# Antibody variants against a Rhizobiaceae thermonuclease family protein

An arginine on a helix of the target, a thermonuclease family protein from Rhizobiaceae, meets acidic side chains from both chains of an antibody Fv.

Target sequence: MGLNQQSRTPAISGPFRKCGSVRHTCVVDGDTFWLDGVKIRIADIDTPEVSEPRCASEARLGARATDRLVSLLNGGAFDLEPLPDRDEDRYGRKLRIVVRNGRSIGDILVSEGLARTWSGRREPWC

Starting Fv: VH: EVQLVQSGAEVKKPGESLKISCKGSGYTFTISHVGWVRQMPGKGLEWMGLIWYGDLKTEYSPSFQGQVTISADKSITTAYLQWSSLKASDTAMYYCAREEFLDTEDRLSWGQGTLVTVSS VL: DIVMTQTPLSSPVTLGQPASISCRSSQSLVILDGSNLLSWLQQRPGQPPRLLIYEASNRASGVPDRFSGSGAGTDFTLKISRVEAEDVGVYYCMQDHQSPYTFGGGTKVEIK

Computed backbone of the complex, before any changes:
């Protein structure tokens, strides 16, 4: 009885907001967010930088990707799928694919021009 | 509301140095840069360069590279435009403009302008 | 450098009539999400420039809906549906797609 209610993950649904000083459940940028004190890197995409952009295009697209990720994560429950052979990157971020109804949230960002599919390395945005 | 307040008008002689300022207020935490734009009397707008507040990196138009120095003090949200040796041809109105990228309401804001007159 | 070519140079308009200003860039201003990094600025006599339109077609806050922008890629248009006395001034297109940022030469709108 309780297993059906407790085995679901309401902790993998909002509300998310852009990060302030407290880093618990918030979005850093278009490919990085915190969930319950754990920093998540969305492993299937790359988005433009928001902290030190190299051009206006990167700054604009990065800001939009950030806002869009907030909206997507708040749009309903989702699952975090680990990569088959790697749990963390060199910075200690958990590598996860964000999935809703069998579809990658990262792929939505790519289709909207706010992210690129991860190519194995970070490509320039300018 | 974002406001950019520039330092007052300047009357200078050729060869003198000058530093003018652009102080911002009303900001939230955002990624932005401040640019400088020249308008010579009766002429259009010319972009001179900019500075990013995040890392204080500068970009200059090739026409102004080496002619001016752009700097900033991000702790007081102030950008500067500086000449080491003014020429009569530097007589113009100088505007600062701030572009924000994380807050769409105040995408591009302009200072009131600083008139610089350089004459012998 | 991206060259911005603006026409006409001068647009005398009867009060209440439309005005149309063209801007052409030497390179595409499109970025990855399909938006165009083209702005329209208004400079009233004796005043600093003011943002009217950003990203080709979006009105800035407080800009009346008689102003509209359109176009994509390399060809852009600013329209004023019904010119009012307060619309007198010089209008500039501007690109910030790549450094150095560049402006069109300006279009003077005046009441005839």
């Amino acid at each position: 009885m309780g297993l059906n209610q407790q085995s679901r993950t309401p902790a993998i649904s909002g509300p998310f907001r852009k990060c302030g000083s407290v880093r618990h459940t918030c979005v850093v940028d278009g490919d990085t967010f915190w969930l319950d004190g754990v920093k998540i890197r969305i492993a299937d995409i790359d988005t433009p930088e928001v902290s030190e952009p190299r051009c206006a295009s990167e700054a604009r697209l990065g800001a939009r990707a950030t806002d869009r990720l907030v909206s997507l994560l708040n749009g309903g429950a989702f699952d975090l799928e680990p990569l088959p052979d790697r749990d963390e990157d060199r910075y200690g971020r958990k590598l996860r694919i964000v999935v809703r109804n069998g579809r990658s949230i990262g792929d939505i960002l790519v289709s909207e021009g706010l992210a690129r599919t991860w190519s194995g390395r970070r490509e320039p945005w300018c | 509301e974002v406001q950019l307040v520039q330092s007052g008008a300047e009357v200078k002689k050729p060869g003198e140095s000058l530093k003018i300022s652009c102080k911002g207020s009303g900001y939230t935490f955002t990624i932005s840069h401040v640019g400088w734009v020249r308008q010579m009397p009766g002429k259009g707008l010319e972009w001179m360069g900019l500075i990013w507040y995040g890392d204080l990196k500068t970009e200059y138009s090739p026409s102004f590279q080496g002619q001016v120095t752009i700097s900033a003090d991000k702790s007081i949200t102030t950008a500067y435009l500086q000449w080491s040796s003014l020429k009569a041809s530097d007589t113009a109105m100088y505007y600062c403009a701030r572009e924000e990228f994380l807050d769409t309401e105040d995408r591009l804001s302009w200072g009131q302008g600083t008139l610089v007159t350089v004459s012998s | 450098d991206i060259v911005m070519t603006q026409t006409p140079l001068s647009s005398p308009v009867t009060l209440g009539q439309p005005a149309s200003i063209s801007c052409r860039s030497s390179q595409s201003l499109v970025i990855l999400d399909g938006s165009n990094l083209l702005s329209w600025l208004q400079q009233r006599p004796g005043q600093p420039p003011r943002l009217l339109i950003y990203e080709a077609s979006n009105r800035a806050s407080g800009v009346p809906d008689r102003f509209s922008g359109s176009g994509a890629g390399t060809d852009f248009t600013l329209k004023i549906s019904r010119v009012e006395a307060e619309d007198v001034g010089v209008y500039y297109c501007m690109q910030d797609h790549q450094s150095p940022y560049t402006f069109g030469g300006g279009t003077k709108v005046e009441i005839k």

All structures and changes in binding are computed, not measured in the laboratory. Numbering is sequential along each chain, and antibody residues are marked heavy or light.

That arginine, target R60, forms salt bridges with heavy E99, light E55 and light D96. Target R64 lies a helical turn away, and target loops around P53 and G113 flank the helix.

## 1. Heavy D55Y/F101Y

Heavy D55Y/F101Y leaves the Fv a weaker predicted binder than the start. Originally, heavy D55 in CDR-H2 sits near the like charge of target E52, while heavy F101 in CDR-H3 rests against target A56, A59 and R60. The variant has no reliable pose, and this pairing cannot separate the effects of the tyrosines.

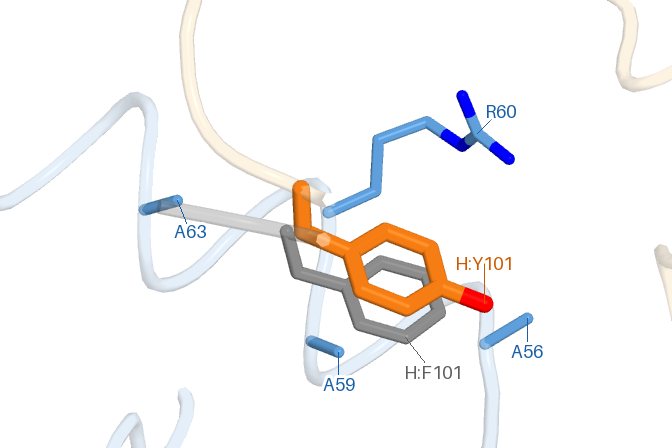
Heavy F101Y is shown with the old side chain gray, the new one orange, and target A56, A59, R60 and A63 blue. The close-ups each come from a single predicted structure, whose polar contacts are dashed; the text follows the consensus of the predictions, so the two can differ.

## 2. Heavy I31D

With heavy I31D, the Fv is predicted to bind far more loosely than the start. The CDR-H1 isoleucine lies against target V50, S51 and P53. The aspartate cannot be placed confidently, but a charged group probably suits this largely nonpolar patch poorly.

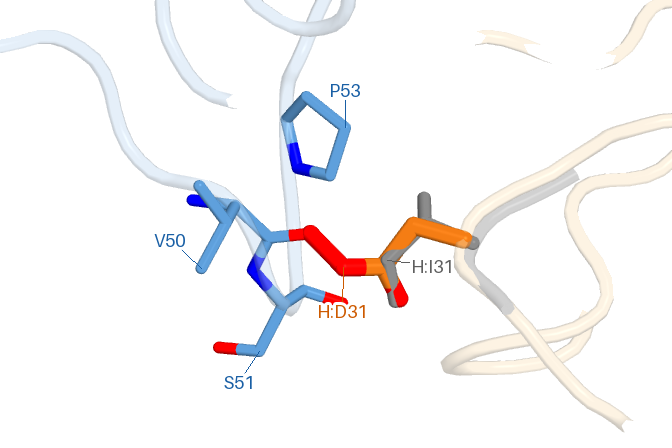
Heavy I31D is shown beside target V50, S51 and P53.

## 3. Heavy E99K/R107E

For heavy E99K/R107E, the computed result is a loss of binding relative to the start. These CDR-H3 charge reversals remove the heavy E99 salt bridge to target R60, along with a positive charge near target R60 and R64. The lost bridge may outweigh any relief of repulsion, though the new pose is uncertain and neither edit is isolated.

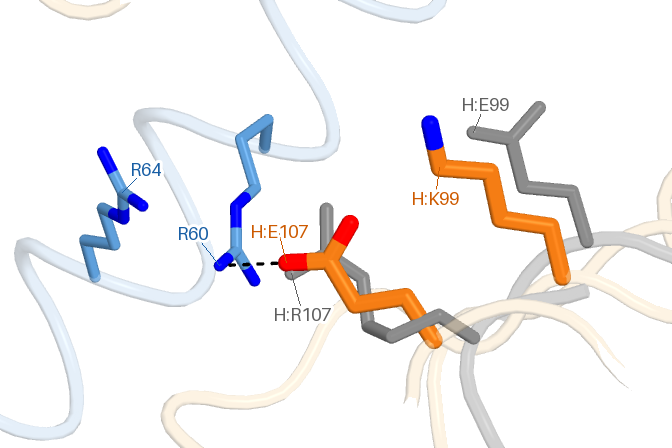
Heavy E99K/R107E is shown with target R60 and R64.

## 4. Heavy F101Y

If heavy F101Y alone is applied to the start, predicted binding goes down. Tyrosine adds only a hydroxyl to the ring that covers target A56, A59 and R60. That surface may lack room or a partner for a polar group, although no dependable pose confirms this.

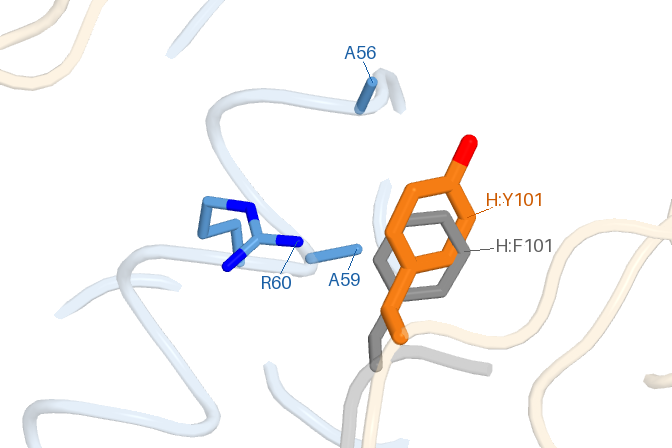
Heavy F101Y is shown against target A56, A59 and R60.

## 5. Heavy F101E/R107E

The modelled affinity of heavy F101E/R107E trails that of the start by a wide margin. The ring on the target helix is gone, as is the like charge near target R60 and R64. The new contacts are unresolved, but extra negative charge apparently cannot replace aromatic packing.

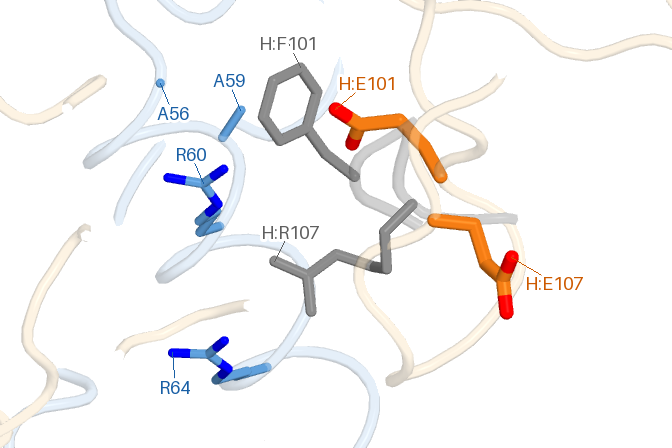
Heavy F101E/R107E is laid onto the earlier pose beside target A56, A59, R60 and R64.

## 6. Heavy I31F and light L32F

Heavy I31F with light L32F greatly weakens the predicted interaction compared with the start. Heavy I31 normally meets the target loop around P53, and light L32 in CDR-L1 meets target G113 and W125. Either larger ring could crowd its site, but no trustworthy pose shows which.

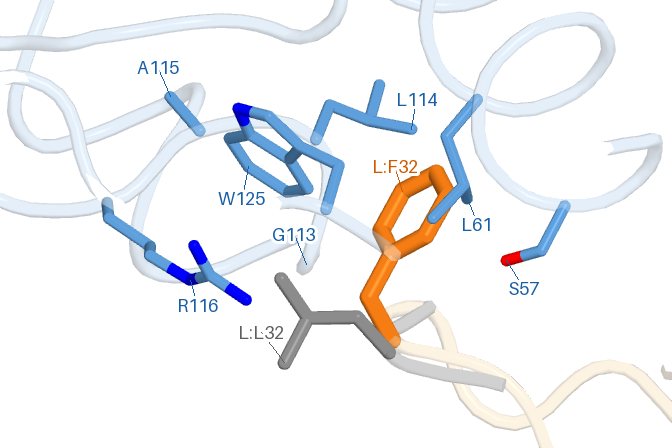
Light L32F is laid onto the earlier pose near target G113, L114, R116 and W125.

## 7. Heavy K57E

Heavy K57E makes the Fv a weaker predicted binder than the start. The CDR-H2 lysine is close to target R54, so reversing its charge might seem helpful. Simple charge pairing does not explain the loss, and the glutamate's placement is uncertain.

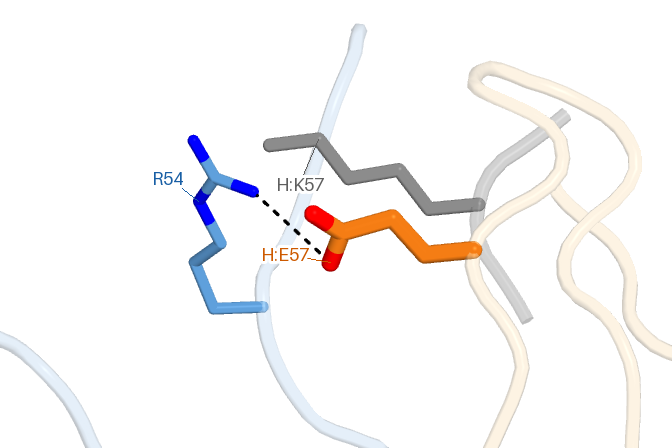
Heavy K57E is shown beside target R54.

## 8. Light I31V/S35K

Once light I31V/S35K is introduced, the Fv is expected to bind much more loosely than the start. In CDR-L1, light I31 contacts target L61 and light S35 hydrogen-bonds to target R64. Valine offers less packing surface, and lysine brings positive charge toward an arginine. Either could contribute, and the variant's pose is unresolved.

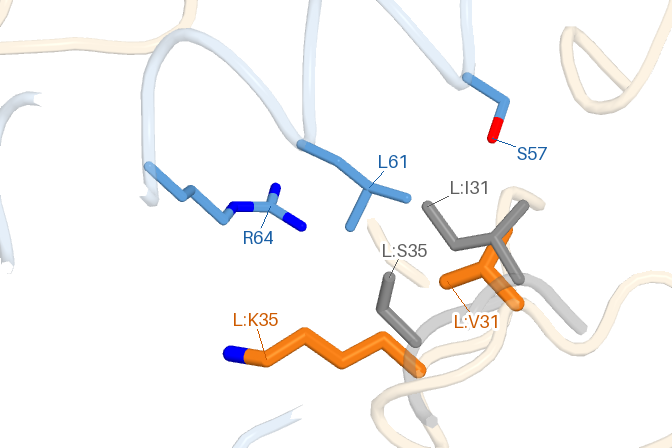
Light I31V/S35K is laid onto the earlier pose with target S57, L61 and R64.

## 9. Heavy D103A

For heavy D103A, the computed result is a gain in binding over the start. The CDR-H3 aspartate has no steady target contact, whereas alanine settles against target D67. Removing a carboxylate plausibly lets the loop approach this acidic residue. Elsewhere, heavy I31 loses contact with target S51. This candidate becomes the best design so far.

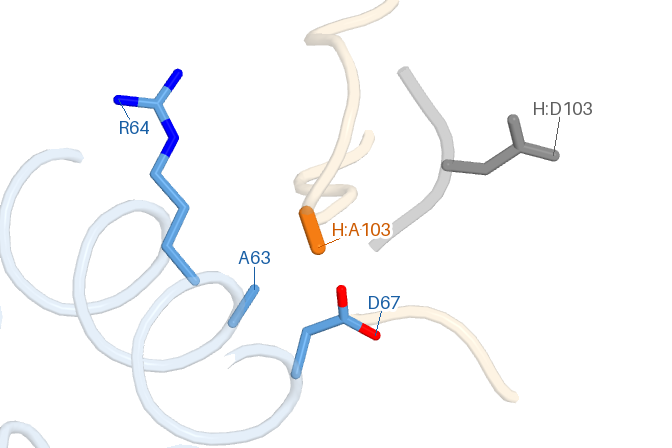
Heavy D103A is shown near target A63, R64 and D67, with the old binder laid onto the new pose.

## 10. Heavy S32G/A103S

If heavy S32G/A103S is applied to the best design so far, predicted binding goes up. Heavy S103 keeps the packing against target D67, adds a hydrogen bond to it, and makes a backbone hydrogen bond to target R64. Heavy position 32 in CDR-H1 has no steady contact before or after. The new bonds may help, but this pairing isolates neither edit. Both are carried forward.

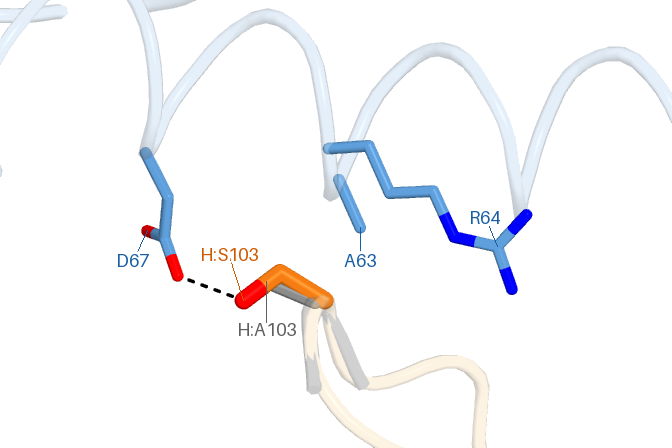
Heavy A103S is shown with target A63, R64 and D67.

## 11. Heavy K57R

The predicted affinity conferred by heavy K57R exceeds that of the best design so far. Lysine merely sits near target R54, whereas arginine packs against it and hydrogen-bonds to the backbone of target P53 and R54. The broad guanidinium group seems to gain enough from these contacts to offset the remaining like charge. The edit is kept.

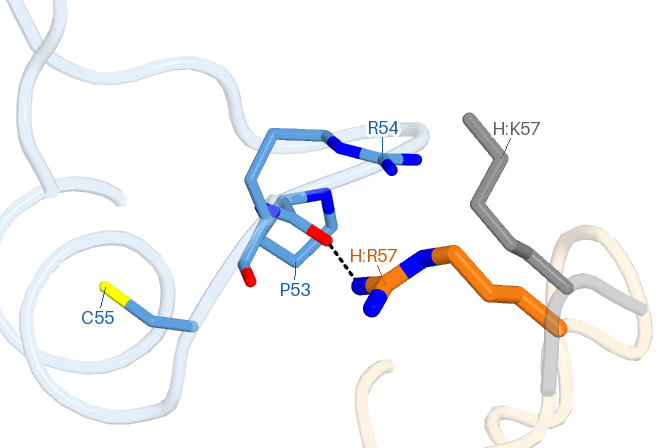
Heavy K57R is shown beside target P53, R54 and C55.

## 12. Heavy D106E and light Y101D

Heavy D106E with light Y101D sharply weakens the modelled interaction. In the best design so far, heavy D106 in CDR-H3 packs against target R60 and forms a salt bridge with it, while light Y101 in CDR-L3 only grazes target A56. A longer acid might distort the bridge, or losing the ring might unsettle neighbouring antibody loops. No reliable pose distinguishes these possibilities.

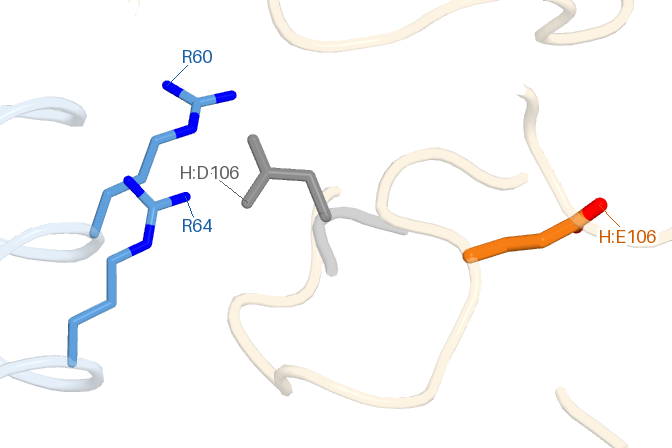
Heavy D106E is laid onto the earlier pose beside target R60 and R64.

## 13. Heavy G32S/S103A

Heavy G32S/S103A leaves the Fv about as good a predicted binder as the best design so far. Alanine loses the hydrogen bond to target D67 but retains the packing, and heavy position 32 still has no steady contact. The earlier benefit of heavy G32 and S103 is thus not evident with heavy R57 present, for reasons the contacts do not reveal. The reversal is not adopted.

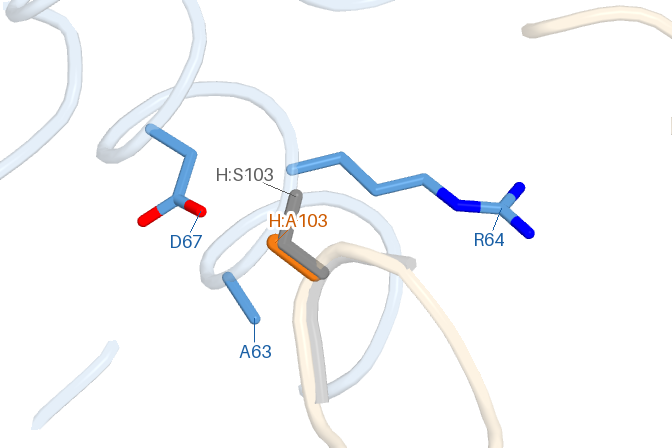
Heavy S103A is shown near target A63, R64 and D67.

## 14. Heavy I31L/D55E

With heavy I31L/D55E, the Fv is predicted to bind about as before. Heavy I31 packs against target V50 and P53, whereas leucine only brushes target V50 and S51. Heavy E55 stays against target E52 and gains a salt bridge to target R54. The loss and gain may cancel, and neither edit is kept.

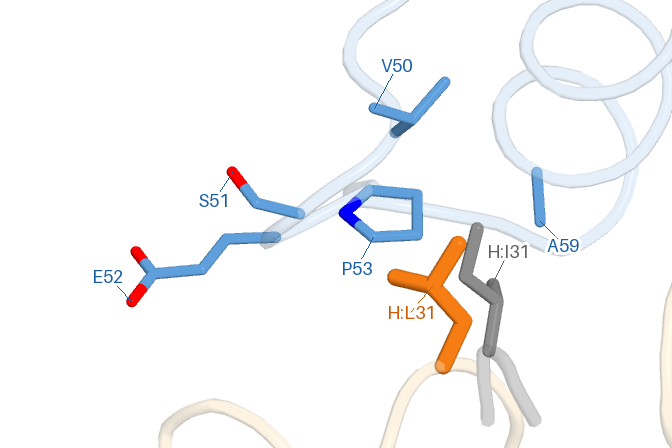
Heavy I31L is shown with target V50, S51, E52 and P53.

## 15. Heavy S103A

For heavy S103A alone, computed binding is roughly at parity with the best design so far. Packing against target D67 persists without the hydrogen bond, suggesting that this bond contributes little. Serine is retained.

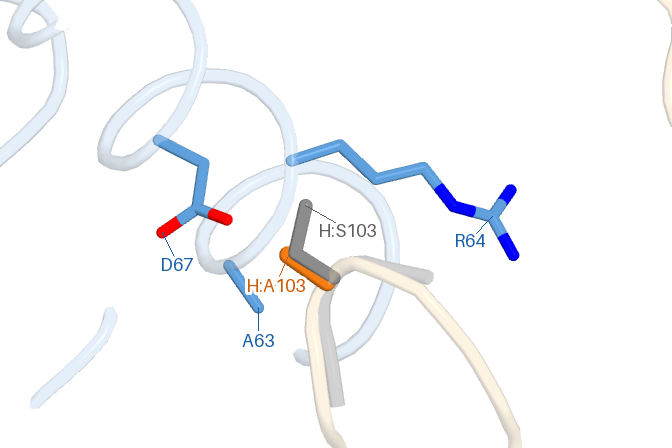
Heavy S103A is shown beside target A63, R64 and D67.

## 16. Light D33V

If light D33V is applied, predicted binding falls far below that of the best design so far. The CDR-L1 aspartate forms a salt bridge with target R64 and nestles against target L61, G113 and L114. Valine cannot supply that charge and may fit poorly, although its placement is uncertain.

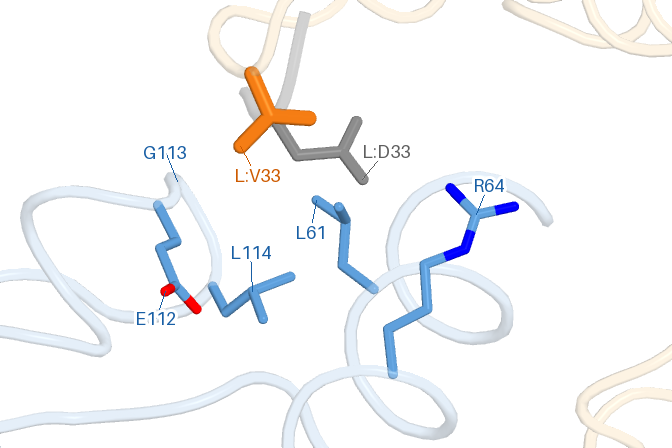
Light D33V is laid onto the earlier pose near target L61, R64, G113 and L114.

## The final design and what the target favors

The best design overall is candidate 11, which differs from the start by heavy S32G/K57R/D103S. It is predicted to bind far better than the start, with moderate confidence in the modelled interface.

Final Fv: VH: EVQLVQSGAEVKKPGESLKISCKGSGYTFTIGHVGWVRQMPGKGLEWMGLIWYGDLRTEYSPSFQGQVTISADKSITTAYLQWSSLKASDTAMYYCAREEFLSTEDRLSWGQGTLVTVSS VL: DIVMTQTPLSSPVTLGQPASISCRSSQSLVILDGSNLLSWLQQRPGQPPRLLIYEASNRASGVPDRFSGSGAGTDFTLKISRVEAEDVGVYYCMQDHQSPYTFGGGTKVEIK

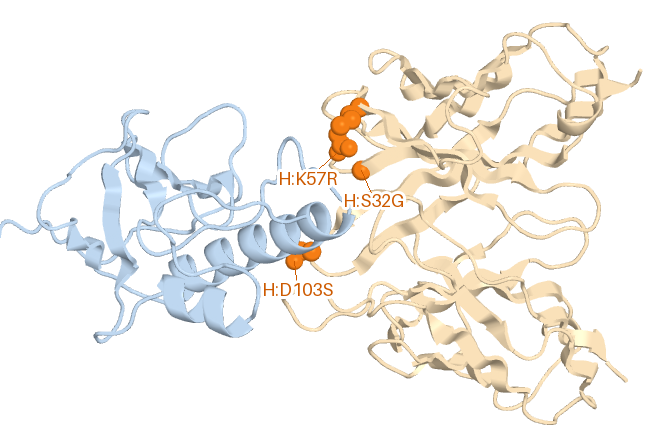
The final complex is shown with the target pale blue, the binder pale orange, and side chains that differ from the start as orange spheres.

The predictions favor acidic side chains around the target's helical arginines: heavy E99, heavy D106, light E55 and light D96 at target R60, and light D33 and light E55 at target R64, supported by a hydrogen bond from light S35. Nonpolar packing surrounds these charges, with heavy F101, light I31 and light L37 on the helix, heavy I31 and W52 at the target P53 loop, and light L32 at target W125. Several of these roles rest on modelled contacts, without an isolating edit.

At the edges, the predictions favor a small, uncharged serine or alanine at heavy 103, facing target D67, and an arginine at heavy 57 that reaches the target loop backbone. They disfavor acids at heavy 31, 57 and 103, tyrosine at heavy 101, and valine in place of light D33. Paired edits also suggest caution with larger rings at heavy 31 and light 32, and with lysine facing target R60 or R64.